User: A lysine sits among a valine, a leucine and two glutamines on a helical stretch of my target, a DUF1566 domain-containing protein from Pseudoalteromonas. What would a nanobody need to bind this protein?

Target sequence: MNKLTLFAISAALSGTMMQVQAQCAPSSVVRFAAADGNVVHDYQHRLMWVSCALDPATLDCAEQQQRRLSMSGVEALKAAQQVNFGGYSDWRLPNIKELAALLGEPCVRARAEVVFSLPKALRRVWSATTAESGSDAGLLVLSPATSEIQAWSADYAGAGTLLVRDMDNQK

Starting nanobody: QVQLQESGGGLVQAGGSLRLSCAASGSDFTTAFMGWYRQAPGKQREFVAISYLGNNFYAGSVKGRFTISRDNAKNTVYLQMNSLEPEDTAVYYCNVFVNSRDYWGQGTQVTVSA

Predicted starting complex, target first:
């Protein structure tokens, strides 16, 4: 990117350019593609995502303006087994690495927001990753705005739900 | 048809212990959630504990006092309830989630006297 070009653009559009918080390099590969049935393909990681967060009352897509998004981790784990977006029945919660790769990096999140329909109120997201295995497991939760990962009790109704499946899974 | 058989409730003094059992039949329970919810008079049913894929999850109000365990050979889940308090008084329902459906036991009364 040429510095002289940036100065010229900034001088003409300084008020508008002040609203841009991050600079993201263009990707040379297409990572995300929308598909029918509220599905997004993630070609980089060979995953498919449901394009929306779940509505905790209906298990359909939450509206982008919806504020009530939270369910417990146990409810989220069960909900993944009850939905059939895109005609698929093998949806699951993402592990913390998959979730962080989608939402924990600002430039990836900005590209994902073009094809996903995520609610603005989505402050916390459940993962399937246990904090400790066995006798008293919690689940890891991602905060997309801060990229913070915390361990929460799976009983706590404090996070929203995104769903993922393996693209290569034959069903 | 999934069938659940609960046992182990009753009356106990505060500080006492009870052990609940729930035996499931009629499906492959390898990937099932198995556990308990409870309902006190005038309240909504609330989560207590559940076992899933070798991991145990507890409500905050019972952590450290209740222990869930599971015998996969018998398709049976157990709830050991120690240090019982009057606030634990409720009908305890076995819950099995399998084949994308919740199944519920008939309920077992637990009464904790002061």
């Amino acid at each position: 990117m040429n510095k002289l070009t940036l100065f010229a653009i900034s001088a003409a559009l300084s008020g508008t350019m002040m609203q841009v918080q991050a600079q993201c390099a263009p990707s040379s590969v297409v990572r995300f593609a929308a598909a029918d049935g509220n599905v997004v393909h993630d070609y980089q990681h060979r995953l498919m995502w449901v394009s929306c967060a779940l509505d905790p009352a209906t298990l359909d897509c939450a509206e982008q303006q919806q504020r009530r998004l939270s369910m417990s981790g146990v409810e989220a784990l069960k909900a993944a087994q009850q939905v059939n977006f895109g005609g698929y029945s093998d949806w699951r919660l993402p592990n913390i690495k998959e979730l962080a790769a989608l939402l924990g990096e600002p430039c990836v999140r900005a590209r994902a927001e073009v094809v996903f329909s995520l609610p603005k109120a989505l402050r916390r997201v459940w993962s399937a990753t246990t904090a400790e295995s066995g006798s008293d497991a919690g689940l890891l939760v991602l905060s997309p705005a801060t990229s913070e990962i915390q361990a929460w009790s799976a009983d706590y109704a404090g996070a929203g739900t995104l769903l993922v499946r393996d693209m290569d899974n034959q069903k | 048809q999934v069938q659940l058989q609960e046992s182990g409730g009753g009356l106990v003094q505060a500080g006492g212990s009870l052990r609940l059992s729930c035996a499931a039949s009629g499906s492959d329970f390898t990937t099932a959630f198995m556990g308990w919810y409870r309902q006190a008079p005038g309240k909504q049913r609330e989560f207590v504990a559940i076992s899933y894929l070798g991991n145990n999850f507890y409500a905050g109000s019972v952590k450290g006092r209740f222990t869930i365990s599971r015998d996969n050979a018998k398709n049976t889940v157990y709830l050991q309830m120690n240090s019982l308090e009057p606030e634990d008084t409720a009908v305890y329902y076995c819950n099995v989630f399998v084949n994308s459906r919740d199944y519920w036991g008939q309920g077992t009364q637990v009464t904790v006297s002061a």

Expert: Every structure and binding outcome here is a computed prediction, with no experimental measurement behind it. The starting nanobody has no reliable pose on the target. Each design is built on the current lead, the best so far, and compared with it. Numbering runs sequentially along each chain rather than by an antibody scheme.

User: What does Phe97Tyr in the binder's CDR3 do?

Expert: Without a pose, Phe97 has no contacts to assign. The mutation is predicted to weaken binding. The tyrosine design cannot be placed reliably either, so contacts offer no explanation.

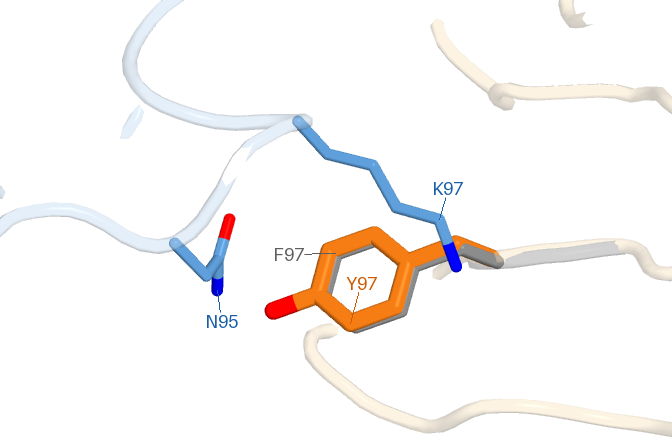
Phe97Tyr near target Asn95 and Lys97, with the old binder laid onto the new pose, the old side chain gray, the new one orange and target residues blue. In every panel, a dashed line is a polar contact in that particular model; the text counts only contacts that most of the models share.

User: And Phe29Leu in CDR1?

Expert: Phe29 likewise has no known partner. The predicted effect is negative. The pose remains uncertain with leucine, leaving the cause unclear.

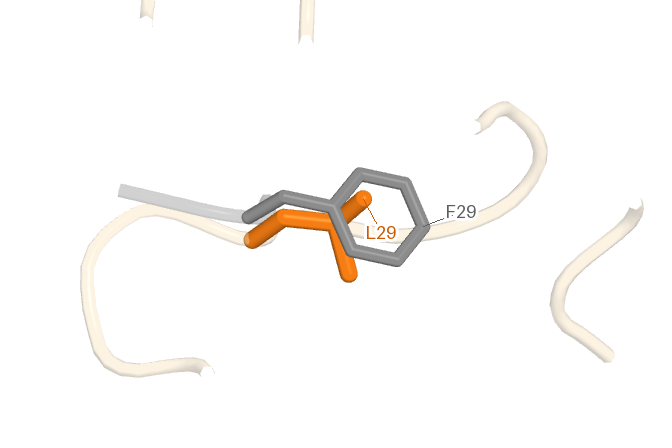
Phe29Leu, with no target residue close enough to draw.

User: What about Ser100Lys in CDR3?

Expert: Ser100 has no dependable contacts. This mutation is predicted to strengthen binding greatly, and the design becomes the current lead. A defined pose appears: Lys100 hydrogen-bonds to the backbone of target Gln81, while its own backbone bonds to target Gln82. The long side chain probably reaches a carbonyl that serine cannot.

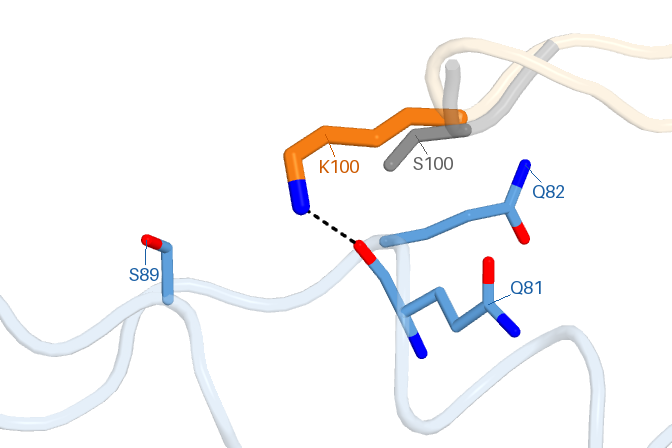
Ser100Lys with target Gln81, Gln82 and Ser89.

User: How does Tyr52Trp in CDR2 fare?

Expert: Tyr52 rests against target Leu77 and hydrogen-bonds to target Gln81. The predicted effect is positive, so the mutation is kept. Trp52 retains the leucine contact without the hydrogen bond, suggesting that a broader nonpolar face is worth more here than the hydroxyl.

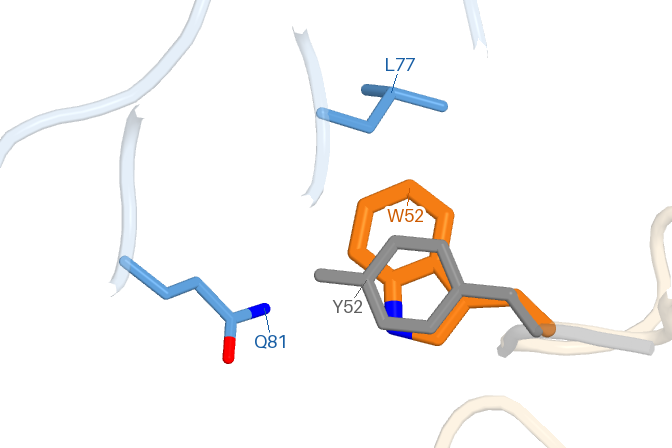
Tyr52Trp with target Leu77 and Gln81.

User: What happens with Phe33Tyr in CDR1?

Expert: Phe33 lies against target Leu77 and Lys78. The mutation is predicted to weaken binding sharply, and the pose becomes unreliable. The only addition is a hydroxyl, which may be crowded or buried without a partner.

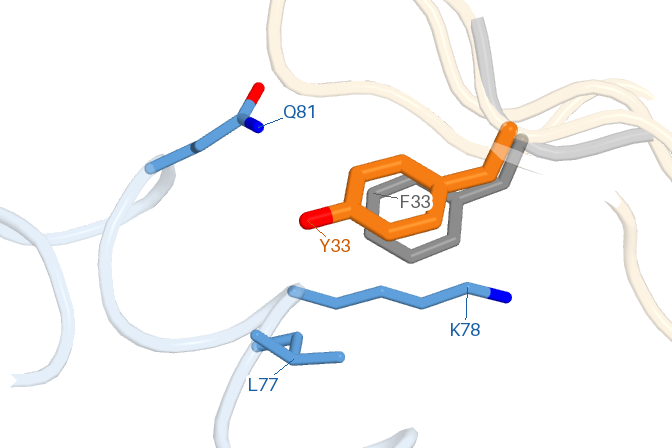
Phe33Tyr with target Leu77, Lys78 and Gln81.

User: And Phe97Asn?

Expert: In the current lead, Phe97 sits against target Lys78, Gln81 and Gln82. The predicted effect is strongly negative, with no trustworthy pose. Those target residues have polar tips but hydrocarbon stems, which a ring probably covers better than a short amide does.

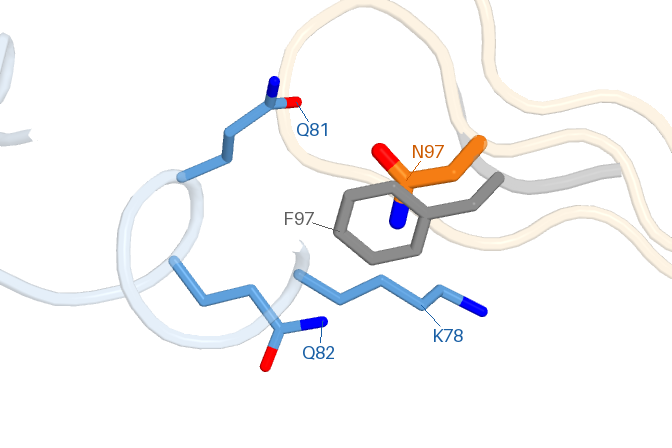
Phe97Asn with target Lys78, Gln81 and Gln82.

User: What about Phe33Ser together with Asp102Leu in CDR3?

Expert: Phe33 covers target Leu77 and Lys78, and Asp102 forms a salt bridge with that lysine. Together the mutations are predicted to weaken binding severely. No clear placement remains. Losing either the ring's packing or the lysine's polar partner could be responsible.

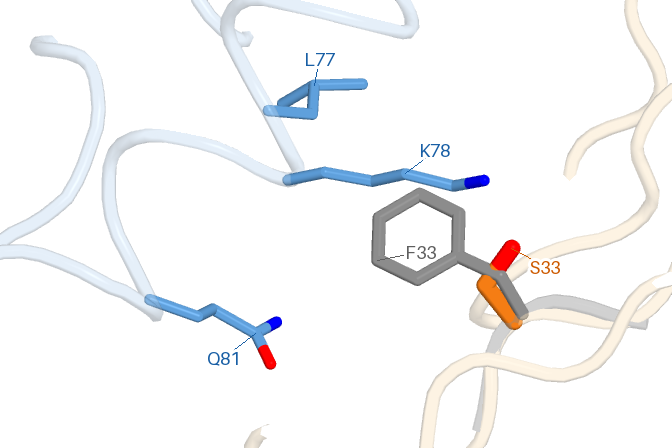
Phe33Ser, with the variant laid onto the earlier design's pose beside target Leu77, Lys78 and Gln81.

User: Suppose Asn56Gly in CDR2 comes with Asp102Thr?

Expert: Asn56 only brushes target Ser135 and Ala137, while Asp102 pairs with target Lys78. The predicted effect is heavily negative, and the binder has no settled position. Glycine may loosen CDR2, and threonine may not reach the lysine, but their effects cannot be separated.

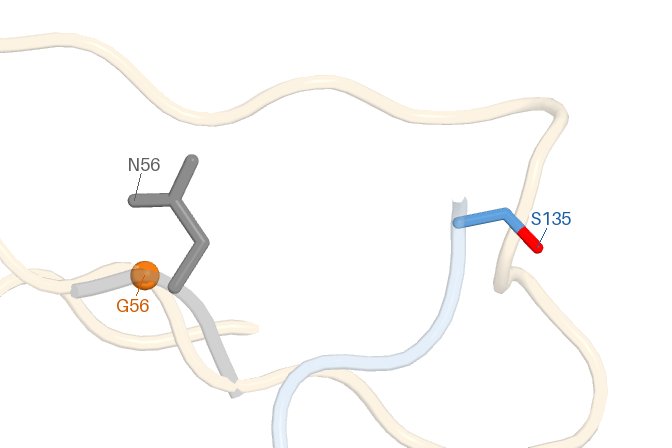
Asn56Gly with target Ser135.

User: How about Leu53Arg in CDR2 with Asp102Asn?

Expert: Leu53 has no consistent target contact, and Asp102 has its salt bridge to target Lys78. This pair is predicted to strengthen binding, and both mutations join the current lead. Arg53 also lacks a steady partner, while Asn102 hydrogen-bonds to the lysine. A neutral partner apparently suffices there, though the gain cannot be assigned to either mutation alone.

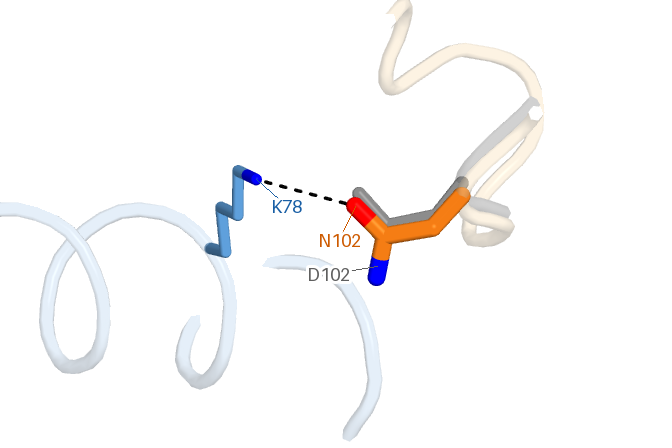
Asp102Asn with target Lys78.

User: What do Phe57Tyr and Tyr58Ser in CDR2 do together?

Expert: Phe57 nestles among target Val74, Ala137, Leu139 and Ala154, and Tyr58 leans on target Asp136. The predicted effect is negative. Tyr57 trades target Val74 for Leu77, and Ser58 only grazes target Asp136, Ser153 and Asp155. The cost could come from a hydroxyl in a nonpolar patch, the missing ring at 58, or both.

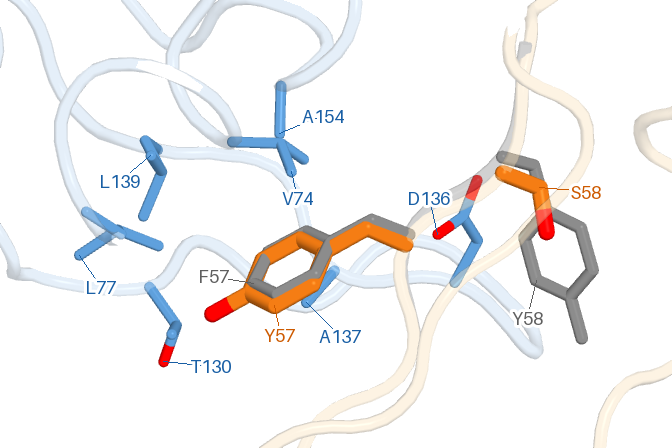
Phe57Tyr and Tyr58Ser with target Val74, Leu77, Asp136, Ala137, Leu139 and Ala154.

User: And Trp52Asn with Phe57Val?

Expert: Trp52 covers target Leu77, and Phe57 occupies that same nonpolar patch. These mutations are predicted to weaken binding greatly. The pose shifts, with Asn52 just skimming target Gln81 and Val57 making only faint contact with target Leu77, Thr130, Leu139 and Ala154.

Binder Ile50 leaves target Val74, binder Asn56 loses its backbone bond to target Ala137, and binder Lys63 loses its salt bridge to target Asp136. New packing by binder Phe33, Lys63 and Lys100 does not make up the difference. The two rings together probably help seat CDR2.

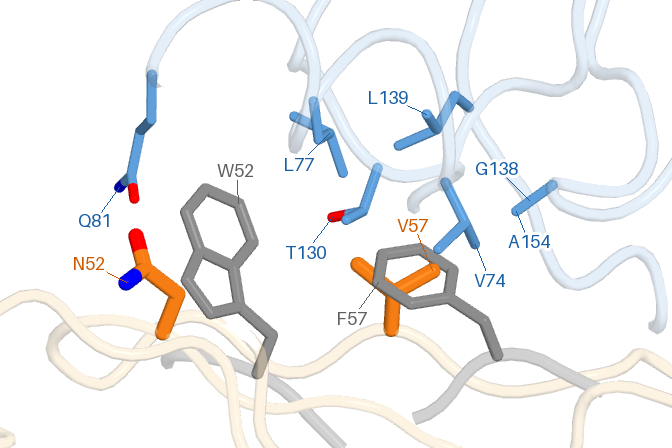
Phe57Val and Trp52Asn with target Val74, Leu77, Gln81, Thr130, Leu139 and Ala154.

User: What does Gly54His in CDR2 do?

Expert: Gly54 lightly touches target Gly134. Predicted binding is essentially unchanged, and the current lead keeps glycine. His54 finds no lasting contact, so its ring may simply face solvent.

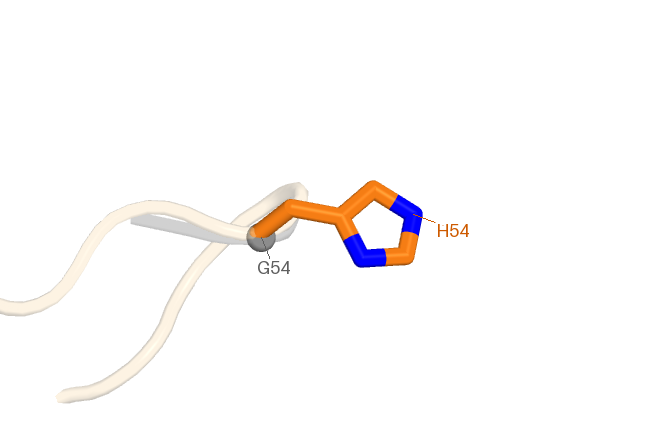
Gly54His, with no target residue near enough to show.

User: How does Phe57Trp fare?

Expert: Phe57 contacts target Val74, Ala137, Leu139 and Ala154. The larger ring is predicted to weaken binding. Trp57 keeps those partners and adds target Leu77, but binder Phe47 loses target Val74, and the backbone bond between binder Asn56 and target Ala137 disappears. The extra bulk probably pushes neighboring parts of the interface apart.

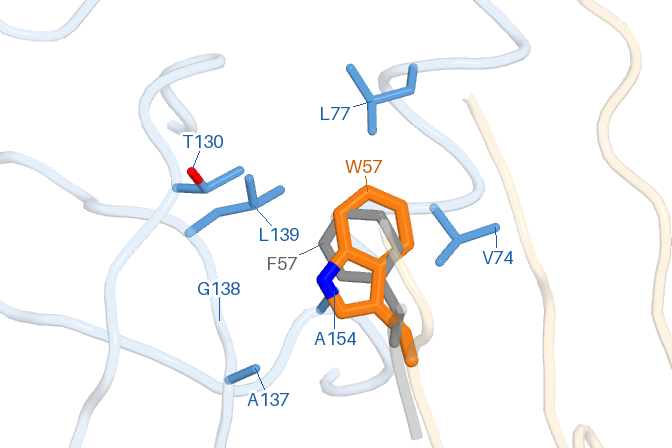
Phe57Trp with target Val74, Leu77, Ala137, Leu139 and Ala154.

User: What about Phe97Ser?

Expert: Phe97 spans target Lys78, Gln81 and Gln82. The predicted effect is large and negative. Ser97 hydrogen-bonds to the lysine, and binder Phe33 picks up target Gln81. Binder Lys100 gains contacts with target Ser89 and the backbone of target Val83, but loses its backbone bond to target Gln82. These gains seem a poor substitute for nonpolar cover over the helix.

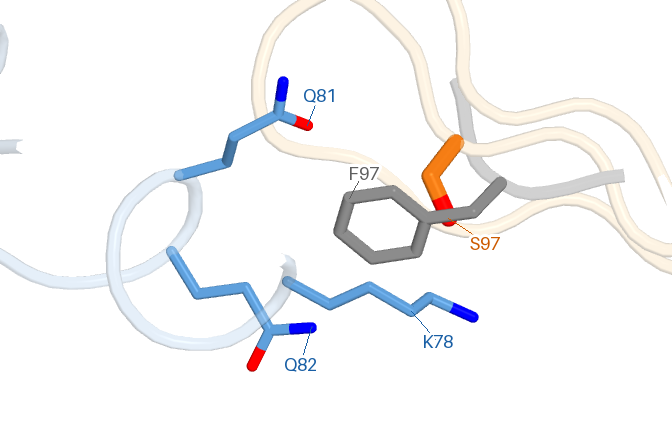
Phe97Ser with target Lys78, Gln81 and Gln82.

User: And Phe97Leu?

Expert: This replaces the same ring over target Lys78, Gln81 and Gln82. The predicted effect is about neutral, and the current lead retains phenylalanine. Leu97 still presses against target Lys78 and Gln82, while binder Phe33 takes up target Gln81 and binder Ile50 reaches target Lys78. Binder Lys100 swaps its backbone bond to target Gln82 for packing. Nonpolar bulk therefore seems to matter more than aromaticity.

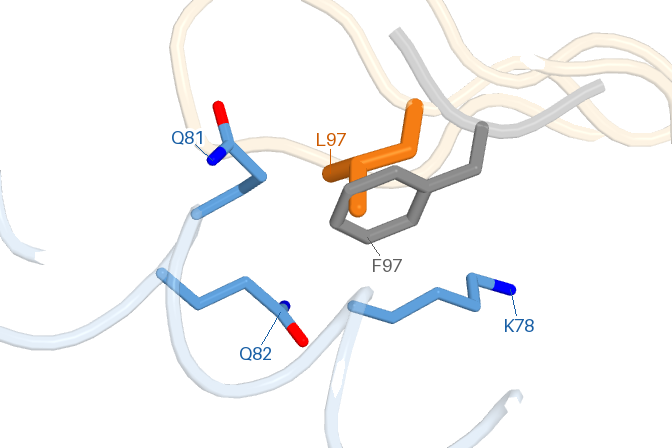
Phe97Leu with target Lys78, Gln81 and Gln82.

User: What happens with Phe97Asp?

Expert: Phe97 lies on the target's positively charged Lys78 and the two glutamines. Aspartate is predicted to weaken binding drastically, leaving no credible pose. Despite the nearby opposite charge, a short carboxylate is probably costly to strip of water and unable to replace the packing.

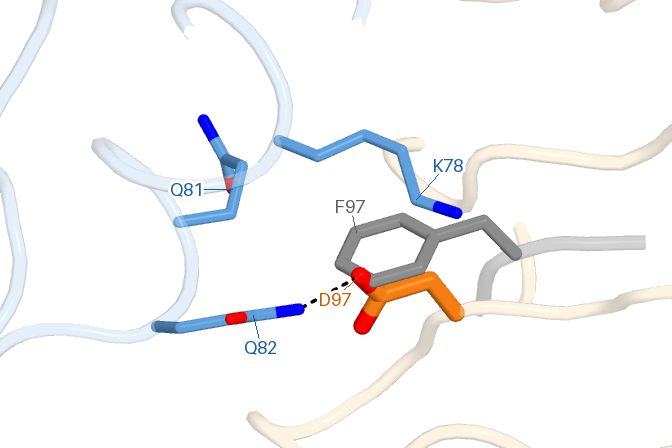
Phe97Asp with target Lys78, Gln81 and Gln82.

User: What does Phe97Asn do now that the binder carries Arg53 and Asn102?

Expert: Phe97 has the same partners as before, target Lys78, Gln81 and Gln82. Again the predicted effect is strongly negative, and the placement is uncertain. The preference for a nonpolar side chain appears to hold in both backgrounds.

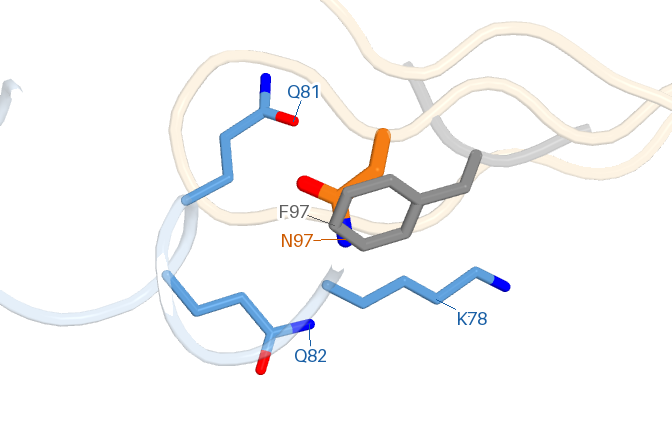
Phe97Asn with target Lys78, Gln81 and Gln82.

User: And Phe57Thr with Phe97Ile?

Expert: Phe57 fills the patch around target Val74 and Leu139, while Phe97 covers the helix at target Lys78. The combination is predicted to weaken binding greatly, and no dependable pose emerges. Threonine may be too small and polar, and isoleucine's branching near the backbone may fit less well than leucine's shape, but neither mutation appears alone.

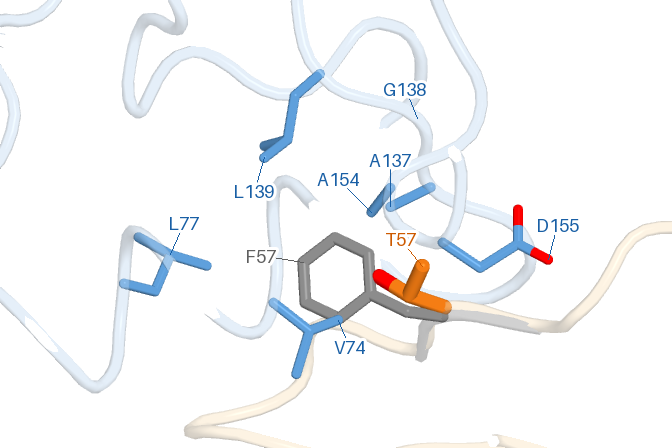
Phe57Thr, with the variant laid onto the earlier design's pose beside target Val74, Leu77, Ala137, Leu139 and Ala154.

User: Which design is best overall?

Expert: It carries Tyr52Trp, Leu53Arg, Ser100Lys and Asp102Asn. It has a confidently modelled interface and is predicted to bind far more strongly than the starting nanobody.

Final sequence: QVQLQESGGGLVQAGGSLRLSCAASGSDFTTAFMGWYRQAPGKQREFVAISWRGNNFYAGSVKGRFTISRDNAKNTVYLQMNSLEPEDTAVYYCNVFVNKRNYWGQGTQVTVSA

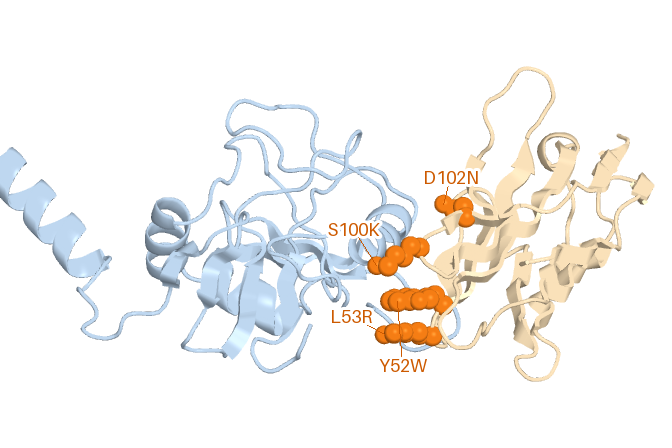
The whole final complex, with the target pale blue, the binder pale orange and side chains that differ from the start as orange spheres.

User: So what does this target want from a binder?

Expert: The predictions favor nonpolar cover over the target helix from Val74 to Gln82, with hydrogen bonds alongside. On the binder, that means phenylalanine at 33, tryptophan at 52, and phenylalanine or leucine at 97, supported by Phe47 and Ile50 against target Val74. Target Lys78 takes both kinds of contact, with packing from binder Phe33 and Phe97 and hydrogen bonds from binder Asn95 and Asn102. Lysine is strongly favored over serine at binder position 100, where it reaches the backbone of target Gln81.

Beside the helix, the predictions favor binder Phe57 in the patch formed by target Val74, Ala137, Leu139 and Ala154. Binder Asn55 and Asn56 bond to the backbone of the adjacent target loop, while binder Tyr58 and Lys63 engage target Asp136.

They disfavor a hydroxyl on the ring at 33, tryptophan at 57, and short polar or acidic side chains at 97. Designs that shrink 33, 52 or 57, or put leucine or threonine at 102, are also predicted to bind much more weakly, though that evidence comes only from paired mutations.